# Lecture notes: a nanobody against a helix-turn-helix regulator

The target is a helix-turn-helix transcriptional regulator from Actinomycetes.

Target sequence: MDVRERRTPPPEFGPMLRAARERTGLGVRETARQAGLSAGYLTNLEHGSRSPSRSVAQSLADTLGMDEGERARVLAVAVSDAGRDHPLRQSFKPRRAGACRGS

Starting nanobody, numbered sequentially along the chain: QVQLVESGGGLVQAGGSLRLSCAASGSVDSIKIAGWYRQAPGKQREVVATSITVRNLYYADSVKGRFTISRDNDKNTVDLQMNNLKPEDTADYYCRAYIRLSSGTETIYWGQGTQVTVSS

Predicted structure:
């Protein structure tokens, strides 16, 4: 498990992700279900409190039908899932997914 | 510059079928995302089905297996085939699309709605 320094994403990431979701017309709960995520995790991404992993970034780009520019921006924010990174210094408690509620 | 025109609504008996169609006209380059929504009296508008891409489709749980969304990017249409209709499907149905205009601008349009009434 390769964990790089953990970073807060750029401030424009959350709003961009929310705008992409709002274009689909789906709520947080529906989007999270479609993307295989908890609603709380997606809420945290839209609020800018964490960066997605690369696999999550790809799943969101696919789920939300992102164009090439948006996909590149989401992937650029992502931290590695594999040998080159991950979740540790992450730390902080991403494990409370069950407490989430919609946006 | 763009209009979404819905058709296909009406009165149908429970167990019946209807096909709703939504055609985008005007300065349309492409439909990026399109879906159908409904609002019953006294309720909030809810998503029924969304074609996020041609192959990535979302359906509300209440309609899965009975409704099918499809679109034709050449004709700029988005259809909703509704089978095995139930009285609780009674609502105003609205088409919504995220559209790229010929100018390159991308924005959201709503249709004015078509009424579906399912009698028992």

Structures and outcomes alike are computed, not measured: each effect comes from comparing how a structure prediction model rated the interfaces, and whether any design really binds is unknown.

## The CDR2 face and its neighbors

Trial 1 tested Ile52→Val/Ile108→Thr, one swap in CDR2 and one in CDR3. The pair was predicted to be harmless, neither better nor worse than the starting design, which stayed the incumbent. Ile52 packed on the target's Thr24 and Leu64, and Val52 kept both contacts. Ile108 had only grazed the target's Glu22 and Arg23, and Thr108 made no steady contact. Leu57 lost its backbone hydrogen bond to the target's Gln34. Valine is one carbon smaller than isoleucine and just as greasy, which probably explains why the packing survived.

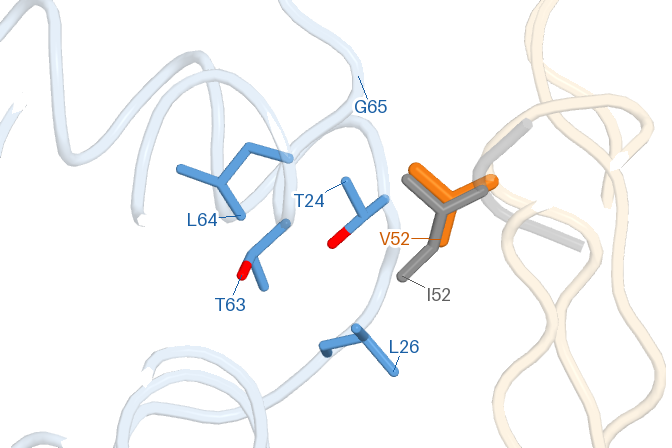
Close-up of Ile52→Val, with the old side chain in gray, the new one in orange and the target's residues, including Thr24, Leu26 and Leu64, in blue. Each close-up shows one of several predicted models, with close polar atoms joined by dashes; the text follows the consensus of the predictions, so the two can differ.

Trial 2 combined Ile52→Met/Asn56→Phe/Tyr58→Phe in CDR2 with Tyr98→Phe in CDR3. The set was strongly disfavored by the calculation, and the incumbent stayed. In the incumbent, Asn56's side chain hydrogen-bonded to the target's Gln34 and to the backbone of its Asp62 and Thr63. Tyr58 packed on the target's Leu26 and Glu30, and Tyr98 on its Arg23. The model could not place the variant with confidence, so its new contacts cannot be read. Phenylalanine cannot replace asparagine's hydrogen bonds, a likely part of the problem, though four swaps came together.

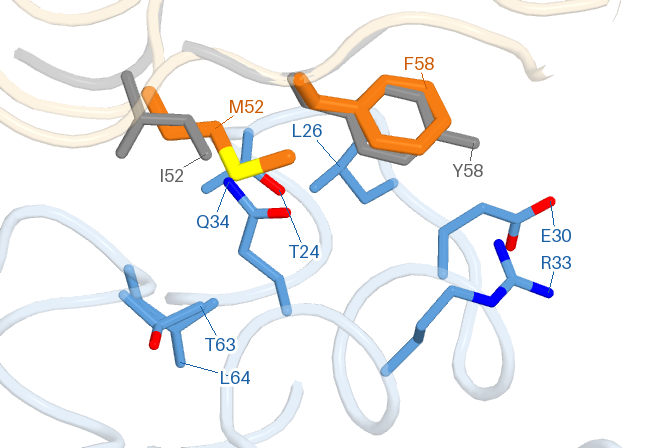
Close-up of Ile52→Met and Tyr58→Phe, with the variant laid onto the earlier design's pose near the target's Thr24, Leu26, Glu30 and Leu64.

Trial 3 made the swaps Val28→Phe/Ala34→Pro in CDR1 and Val54→Glu/Tyr58→Phe in CDR2. It was predicted to be very harmful, and was not carried forward. Only Tyr58 had a steady contact to lose, its packing on the target's Leu26 and Glu30; the other three positions had none. Again no trustworthy arrangement emerged. Proline restricts the backbone, so Ala34→Pro may have disturbed CDR1, but the trial cannot separate it from its companions.

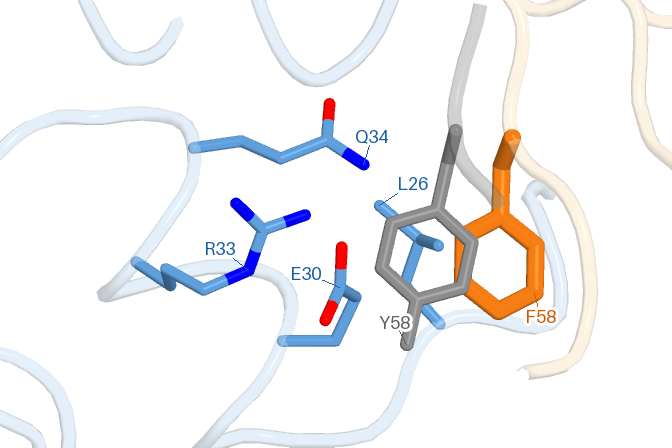
Close-up of Tyr58→Phe beside the target's Leu26, Glu30, Arg33 and Gln34.

## Where CDR1 meets CDR2

Trial 4 brought in Ile33→Gln from CDR1 with Thr50→Val/Ile52→Val/Asn56→Arg from CDR2. It was computed to be unfavorable, a plain loss, and the incumbent held. Here the model did offer a pose, but a different one. Ile33 had packed on the target's Arg23 and Thr24; Gln33 packed on Arg23 and hydrogen-bonded to the backbone of the target's Glu22 and Gly25. Val50 and Val52 both rested on Arg23, so position 52 lost the target's Thr24 and Leu64. Arg56 merely grazed the target's Glu22, without the bonds Asn56 had made. The new polar contacts apparently did not repay those losses.

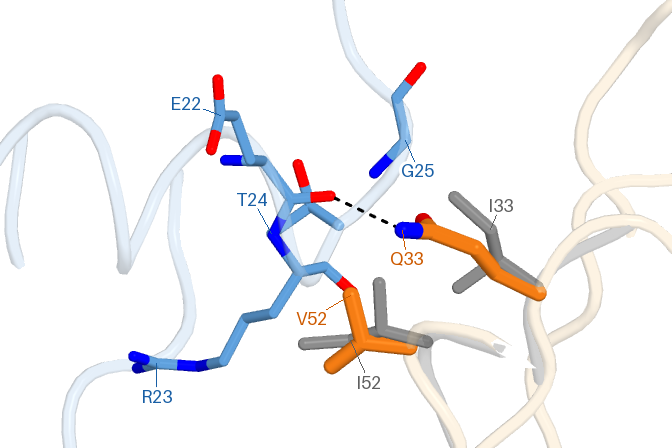
Close-up of Ile33→Gln and Ile52→Val, with the old binder laid onto the new pose near the target's Glu22, Arg23, Thr24 and Gly25.

Trial 5 was a CDR2 pair, Thr50→Tyr/Asn56→His. It was predicted to strongly destabilize the complex, so nothing changed in the incumbent. Thr50 had lightly touched the target's Thr24 and Leu26, while Asn56 bonded to Gln34 and to the backbone of Asp62 and Thr63. The model gave no reliable placement for either new side chain. Both are much bulkier than what they replaced, and crowding is a reasonable inference.

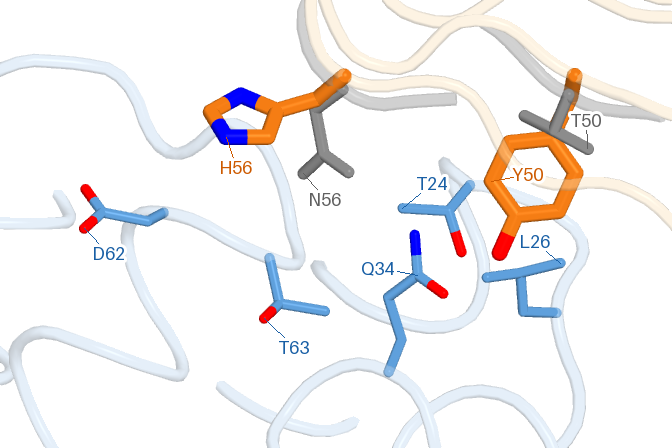
Close-up of Asn56→His and Thr50→Tyr, with the variant laid onto the earlier design's pose near the target's Thr24, Leu26, Gln34, Asp62 and Thr63.

Trial 6 paired Lys32→His/Ile33→Val in CDR1 with Leu57→Ala/Tyr58→Gly in CDR2. The calculation disfavored it by a wide margin, and the incumbent remained. Lys32 had brushed the target's Asp67, Ile33 had packed on Arg23 and Thr24, and Leu57 had used its backbone to bond to Gln34. The variant's binding pose was left uncertain. Tyr58→Gly removes the whole side chain that packed on the target's Leu26 and Glu30, probably a serious loss, though its share cannot be isolated.

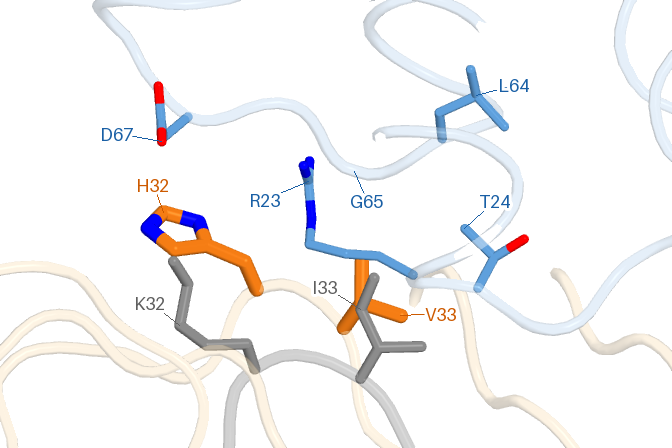
Close-up of Ile33→Val and Lys32→His near the target's Arg23, Thr24, Leu64, Gly65 and Asp67.

## CDR2 and CDR3 around the target's Arg23

Trial 7 joined Ile52→Leu/Tyr58→Phe in CDR2 to Arg96→Glu/Tyr98→Phe in CDR3. It was computed to be very unfavorable, and the incumbent was kept. Arg96's side chain had hydrogen-bonded to the backbone of the target's Glu22 and Arg23, next to Tyr98's packing on Arg23. No dependable pose came out for the variant. Arg96→Glu reverses a charge close to the target's Glu22, so repulsion may have contributed.

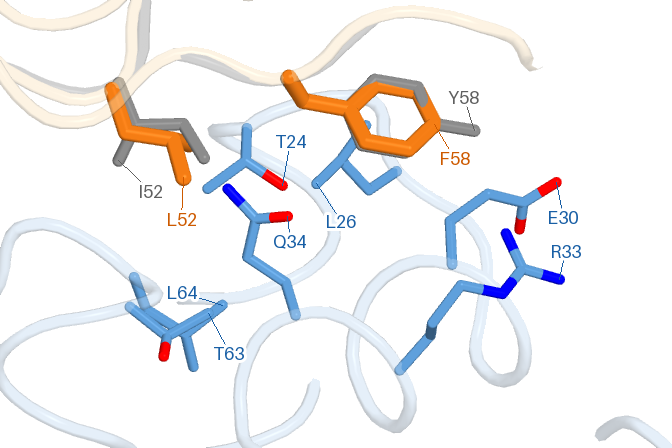
Close-up of Tyr58→Phe and Ile52→Leu, with the variant laid onto the earlier design's pose near the target's Thr24, Leu26, Glu30 and Leu64.

Trial 8 returned to CDR2 with Ile52→Met/Asn56→Gly. The pair was predicted to be severely harmful, and the incumbent stood. Ile52's packing on the target's Thr24 and Leu64 was at stake, along with Asn56's bonds to Gln34, Asp62 and Thr63. The model lost confidence in where the binder sat. Glycine has no side chain with which to make those bonds, a likely contributor.

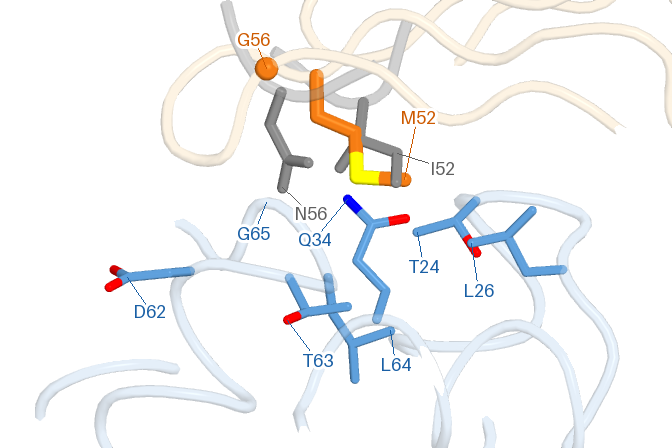
Close-up of Ile52→Met and Asn56→Gly near the target's Thr24, Gln34, Asp62, Thr63 and Leu64.

Trial 9 spanned all three loops: Ile33→His/Ile52→Leu/Leu57→Ile/Tyr98→Arg. It was predicted to destabilize the complex badly, and was set aside. Ile33 and Tyr98 had both packed on the target's Arg23, and the model could not settle how their replacements would sit. Tyr98→Arg puts a positive charge where an aromatic ring had met a positively charged residue, so repulsion is a fair inference for part of the loss.

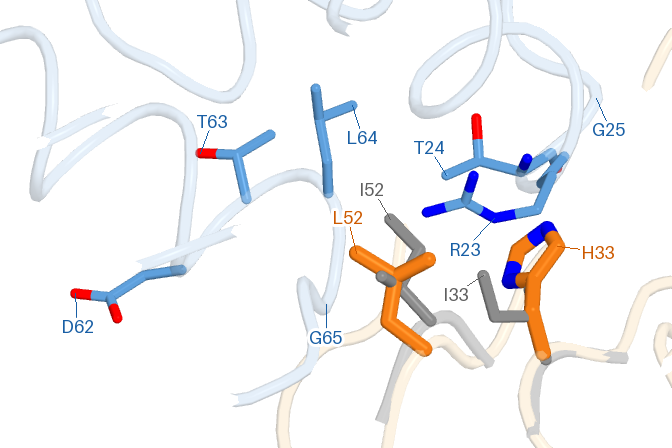
Close-up of Ile52→Leu and Ile33→His, with the variant laid onto the earlier design's pose near the target's Arg23, Thr24, Gly25 and Leu64.

Trial 10 was Thr50→Ser/Tyr58→Arg, both in CDR2. The calculation heavily disfavored the pair, leaving the incumbent in place. Thr50's light touch on the target's Thr24 and Leu26 was a small stake; Tyr58's packing on Leu26 and Glu30 was a larger one. No convincing pose was found. Arginine could in principle attract Glu30, but it gives up the aromatic ring that lay against Leu26, which may matter more.

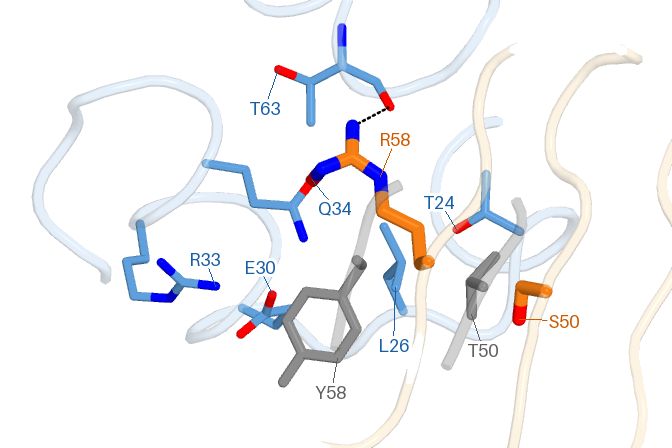
Close-up of Tyr58→Arg and Thr50→Ser near the target's Thr24, Leu26, Glu30, Arg33 and Gln34.

## Position 58 and the CDR3 loop

Trial 11 tried Tyr58→Phe/Arg96→Asn. It was favored by the calculation, a plain gain, and became the new incumbent. Phe58 kept the packing on the target's Leu26 and Glu30. Asn96 only skimmed Arg23, giving up Arg96's bonds to the backbone of Glu22 and Arg23. Bonds from Asn56 and Leu57 to Gln34 also disappeared, while Thr50 gained packing on Thr24 and a side-chain hydrogen bond to its backbone. The firmer Thr50 contact may have outweighed the losses, but the trial does not show which swap brought it about.

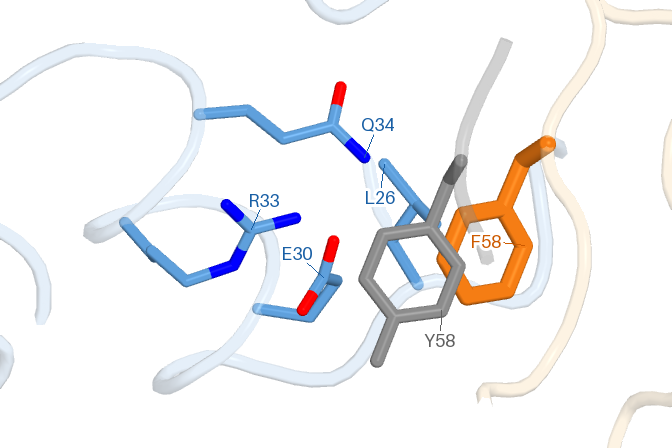
Close-up of Tyr58→Phe beside the target's Leu26, Glu30, Arg33 and Gln34.

Trial 12, built on that design, made Ile52→Thr/Phe58→Trp in CDR2 and Tyr98→Lys/Arg100→Pro in CDR3. It was computed to be extremely unfavorable, and the incumbent stayed. Ile52 now packed on the target's Leu26 as well as Thr24 and Leu64; Arg100 had no steady contact. The variant had no pose worth trusting. Threonine is more polar than isoleucine and so suits that greasy contact less well, one plausible factor among four swaps.

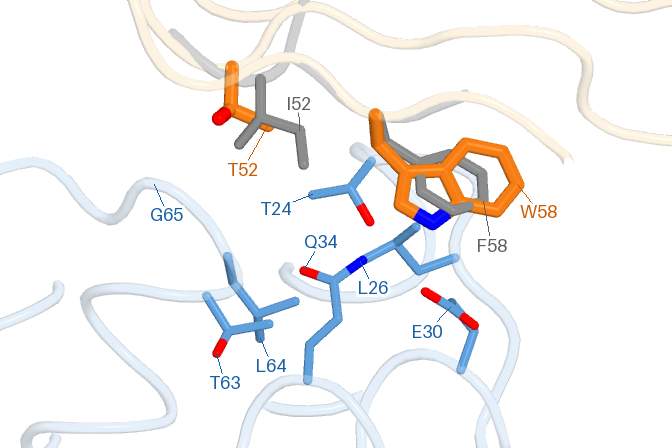
Close-up of Ile52→Thr and Phe58→Trp, with the variant laid onto the earlier design's pose near the target's Thr24, Leu26, Glu30 and Leu64.

Trial 13 offered Ile33→Leu/Val54→Pro/Phe58→Tyr/Tyr98→Leu. It was predicted to be very harmful, so the incumbent was unchanged. Val54 touched nothing on the target, whereas Ile33 and Tyr98 both packed on Arg23. The model again gave no clear placement. Tyr98→Leu removes an aromatic ring from beside the positively charged Arg23, a probable cost.

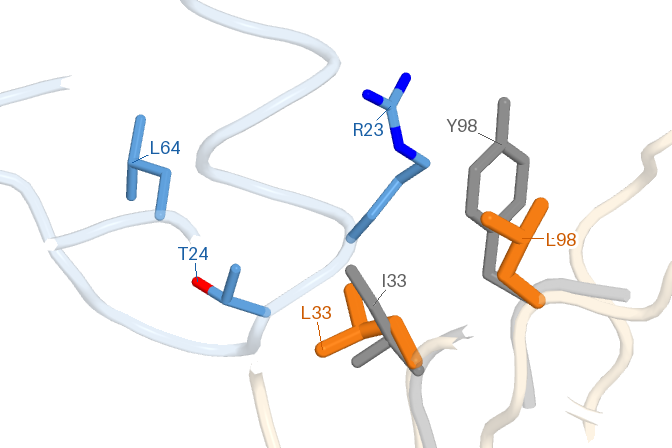
Close-up of Ile33→Leu and Tyr98→Leu, with the variant laid onto the earlier design's pose near the target's Arg23, Thr24 and Leu64.

Trial 14 combined Val54→Pro/Phe58→Tyr in CDR2 with Glu106→Asp/Ile108→Thr in CDR3. It was predicted to stabilize the complex, again a plain gain, and took over as the incumbent. Tyr58 packed on the target's Leu26 and Glu30 just as Phe58 had. Pro54 still touched nothing, Asp106 kept a negative charge near the target's Asp67, and Thr108 only grazed Arg23, where Ile108 had packed. These contacts do not explain the improvement, and no single swap can claim it.

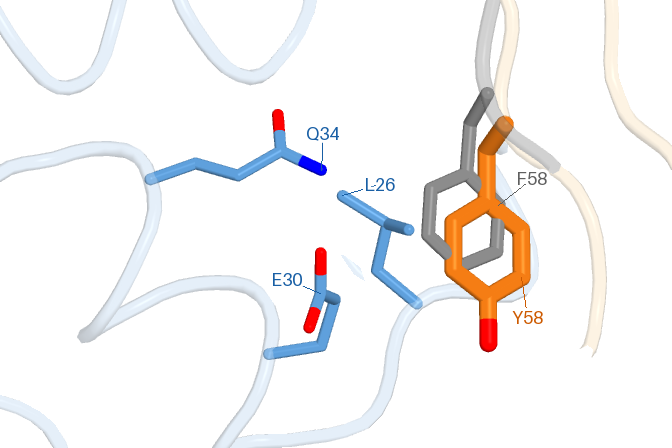
Close-up of Phe58→Tyr beside the target's Leu26, Glu30 and Gln34.

## From the edge of CDR1 back to CDR2

Trial 15 set Val28→Phe in CDR1 beside Ile52→Val in CDR2 and Tyr98→Leu/Thr107→Asn in CDR3. It was strongly disfavored by the calculation, and the incumbent held. Val28 and Thr107 had no steady contacts; Ile52 packed on the target's Thr24, Leu26 and Leu64, and Tyr98 on its Arg23. The model was unsure of the whole arrangement. Losing Tyr98's ring is again a plausible cost, but not an isolated one.

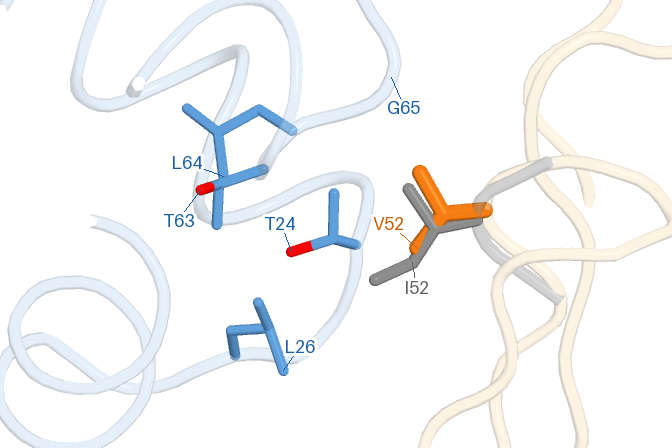
Close-up of Ile52→Val, with the variant laid onto the earlier design's pose near the target's Thr24, Leu26, Thr63 and Leu64.

Trial 16 was Thr50→Trp/Asn56→Phe in CDR2. The pair was predicted to be highly destabilizing, and the incumbent was retained. Thr50 had packed on the target's Thr24 and bonded to its backbone, and Asn56's side chain had bonded to the backbone of Thr63. No credible pose was found for the variant. Neither new side chain can easily replace those small polar contacts, and both are far larger.

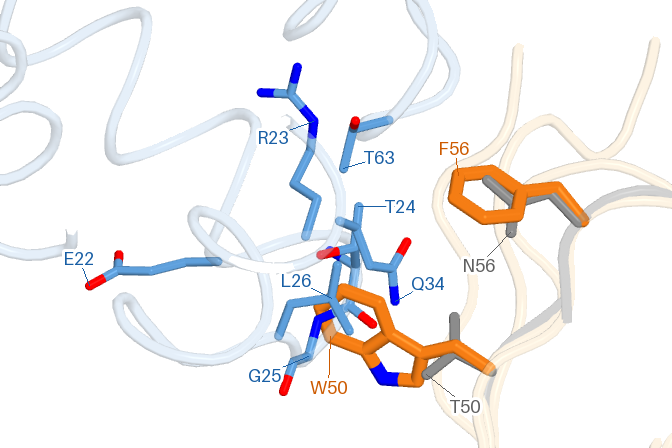
Close-up of Thr50→Trp and Asn56→Phe, with the variant laid onto the earlier design's pose near the target's Arg23, Thr24, Gly25, Gln34 and Thr63.

The overall best was the design from trial 14, computed to be far more favorable than the start. It differs there by Val54→Pro, Arg96→Asn, Glu106→Asp and Ile108→Thr; position 58 went to phenylalanine and back to tyrosine.

Best design: QVQLVESGGGLVQAGGSLRLSCAASGSVDSIKIAGWYRQAPGKQREVVATSITPRNLYYADSVKGRFTISRDNDKNTVDLQMNNLKPEDTADYYCNAYIRLSSGTDTTYWGQGTQVTVSS

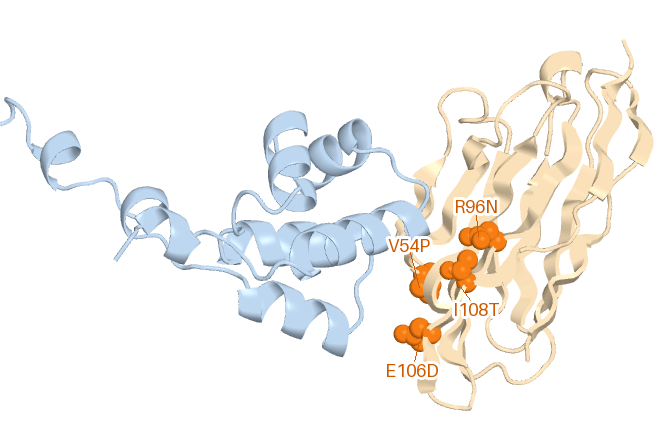
The whole final complex, with the target in pale blue, the binder in pale orange and the side chains that differ from the start as orange spheres.

## What this target wants from a binder

The predictions favor a greasy, branched side chain at position 52, against the target's Thr24, Leu26 and Leu64. Isoleucine is the safest choice; valine was harmless in one pairing but sat in two losing sets. Position 33 also favors isoleucine, against Arg23 and Thr24, since every set that changed it lost.

Position 58 wants an aromatic ring on Leu26 and Glu30. Tyrosine and phenylalanine both appeared in winning designs, while glycine, arginine and tryptophan appeared only in losing ones. Tyr98 is best kept against Arg23: phenylalanine, leucine, lysine and arginine all came in losing sets, though never alone.

Small polar residues suit positions 50 and 56. Thr50 reaches the backbone of Thr24, and Asn56 that of Thr63; large replacements at either position are best avoided. Asn56's bond to Gln34 seems dispensable, since it vanished in a winning trial.

Near the target's acidic Asp67 and Glu70, positive charge makes sense: in the best design Lys32 forms salt bridges with both, and Arg100 with Asp67. Asp106 remains a like charge near Asp67, an untested opening for improvement. At position 96, asparagine belonged to a winning pair and glutamate to a losing set.

Most losing trials changed several contact residues at once, so these preferences are firmer as a pattern than for any single swap.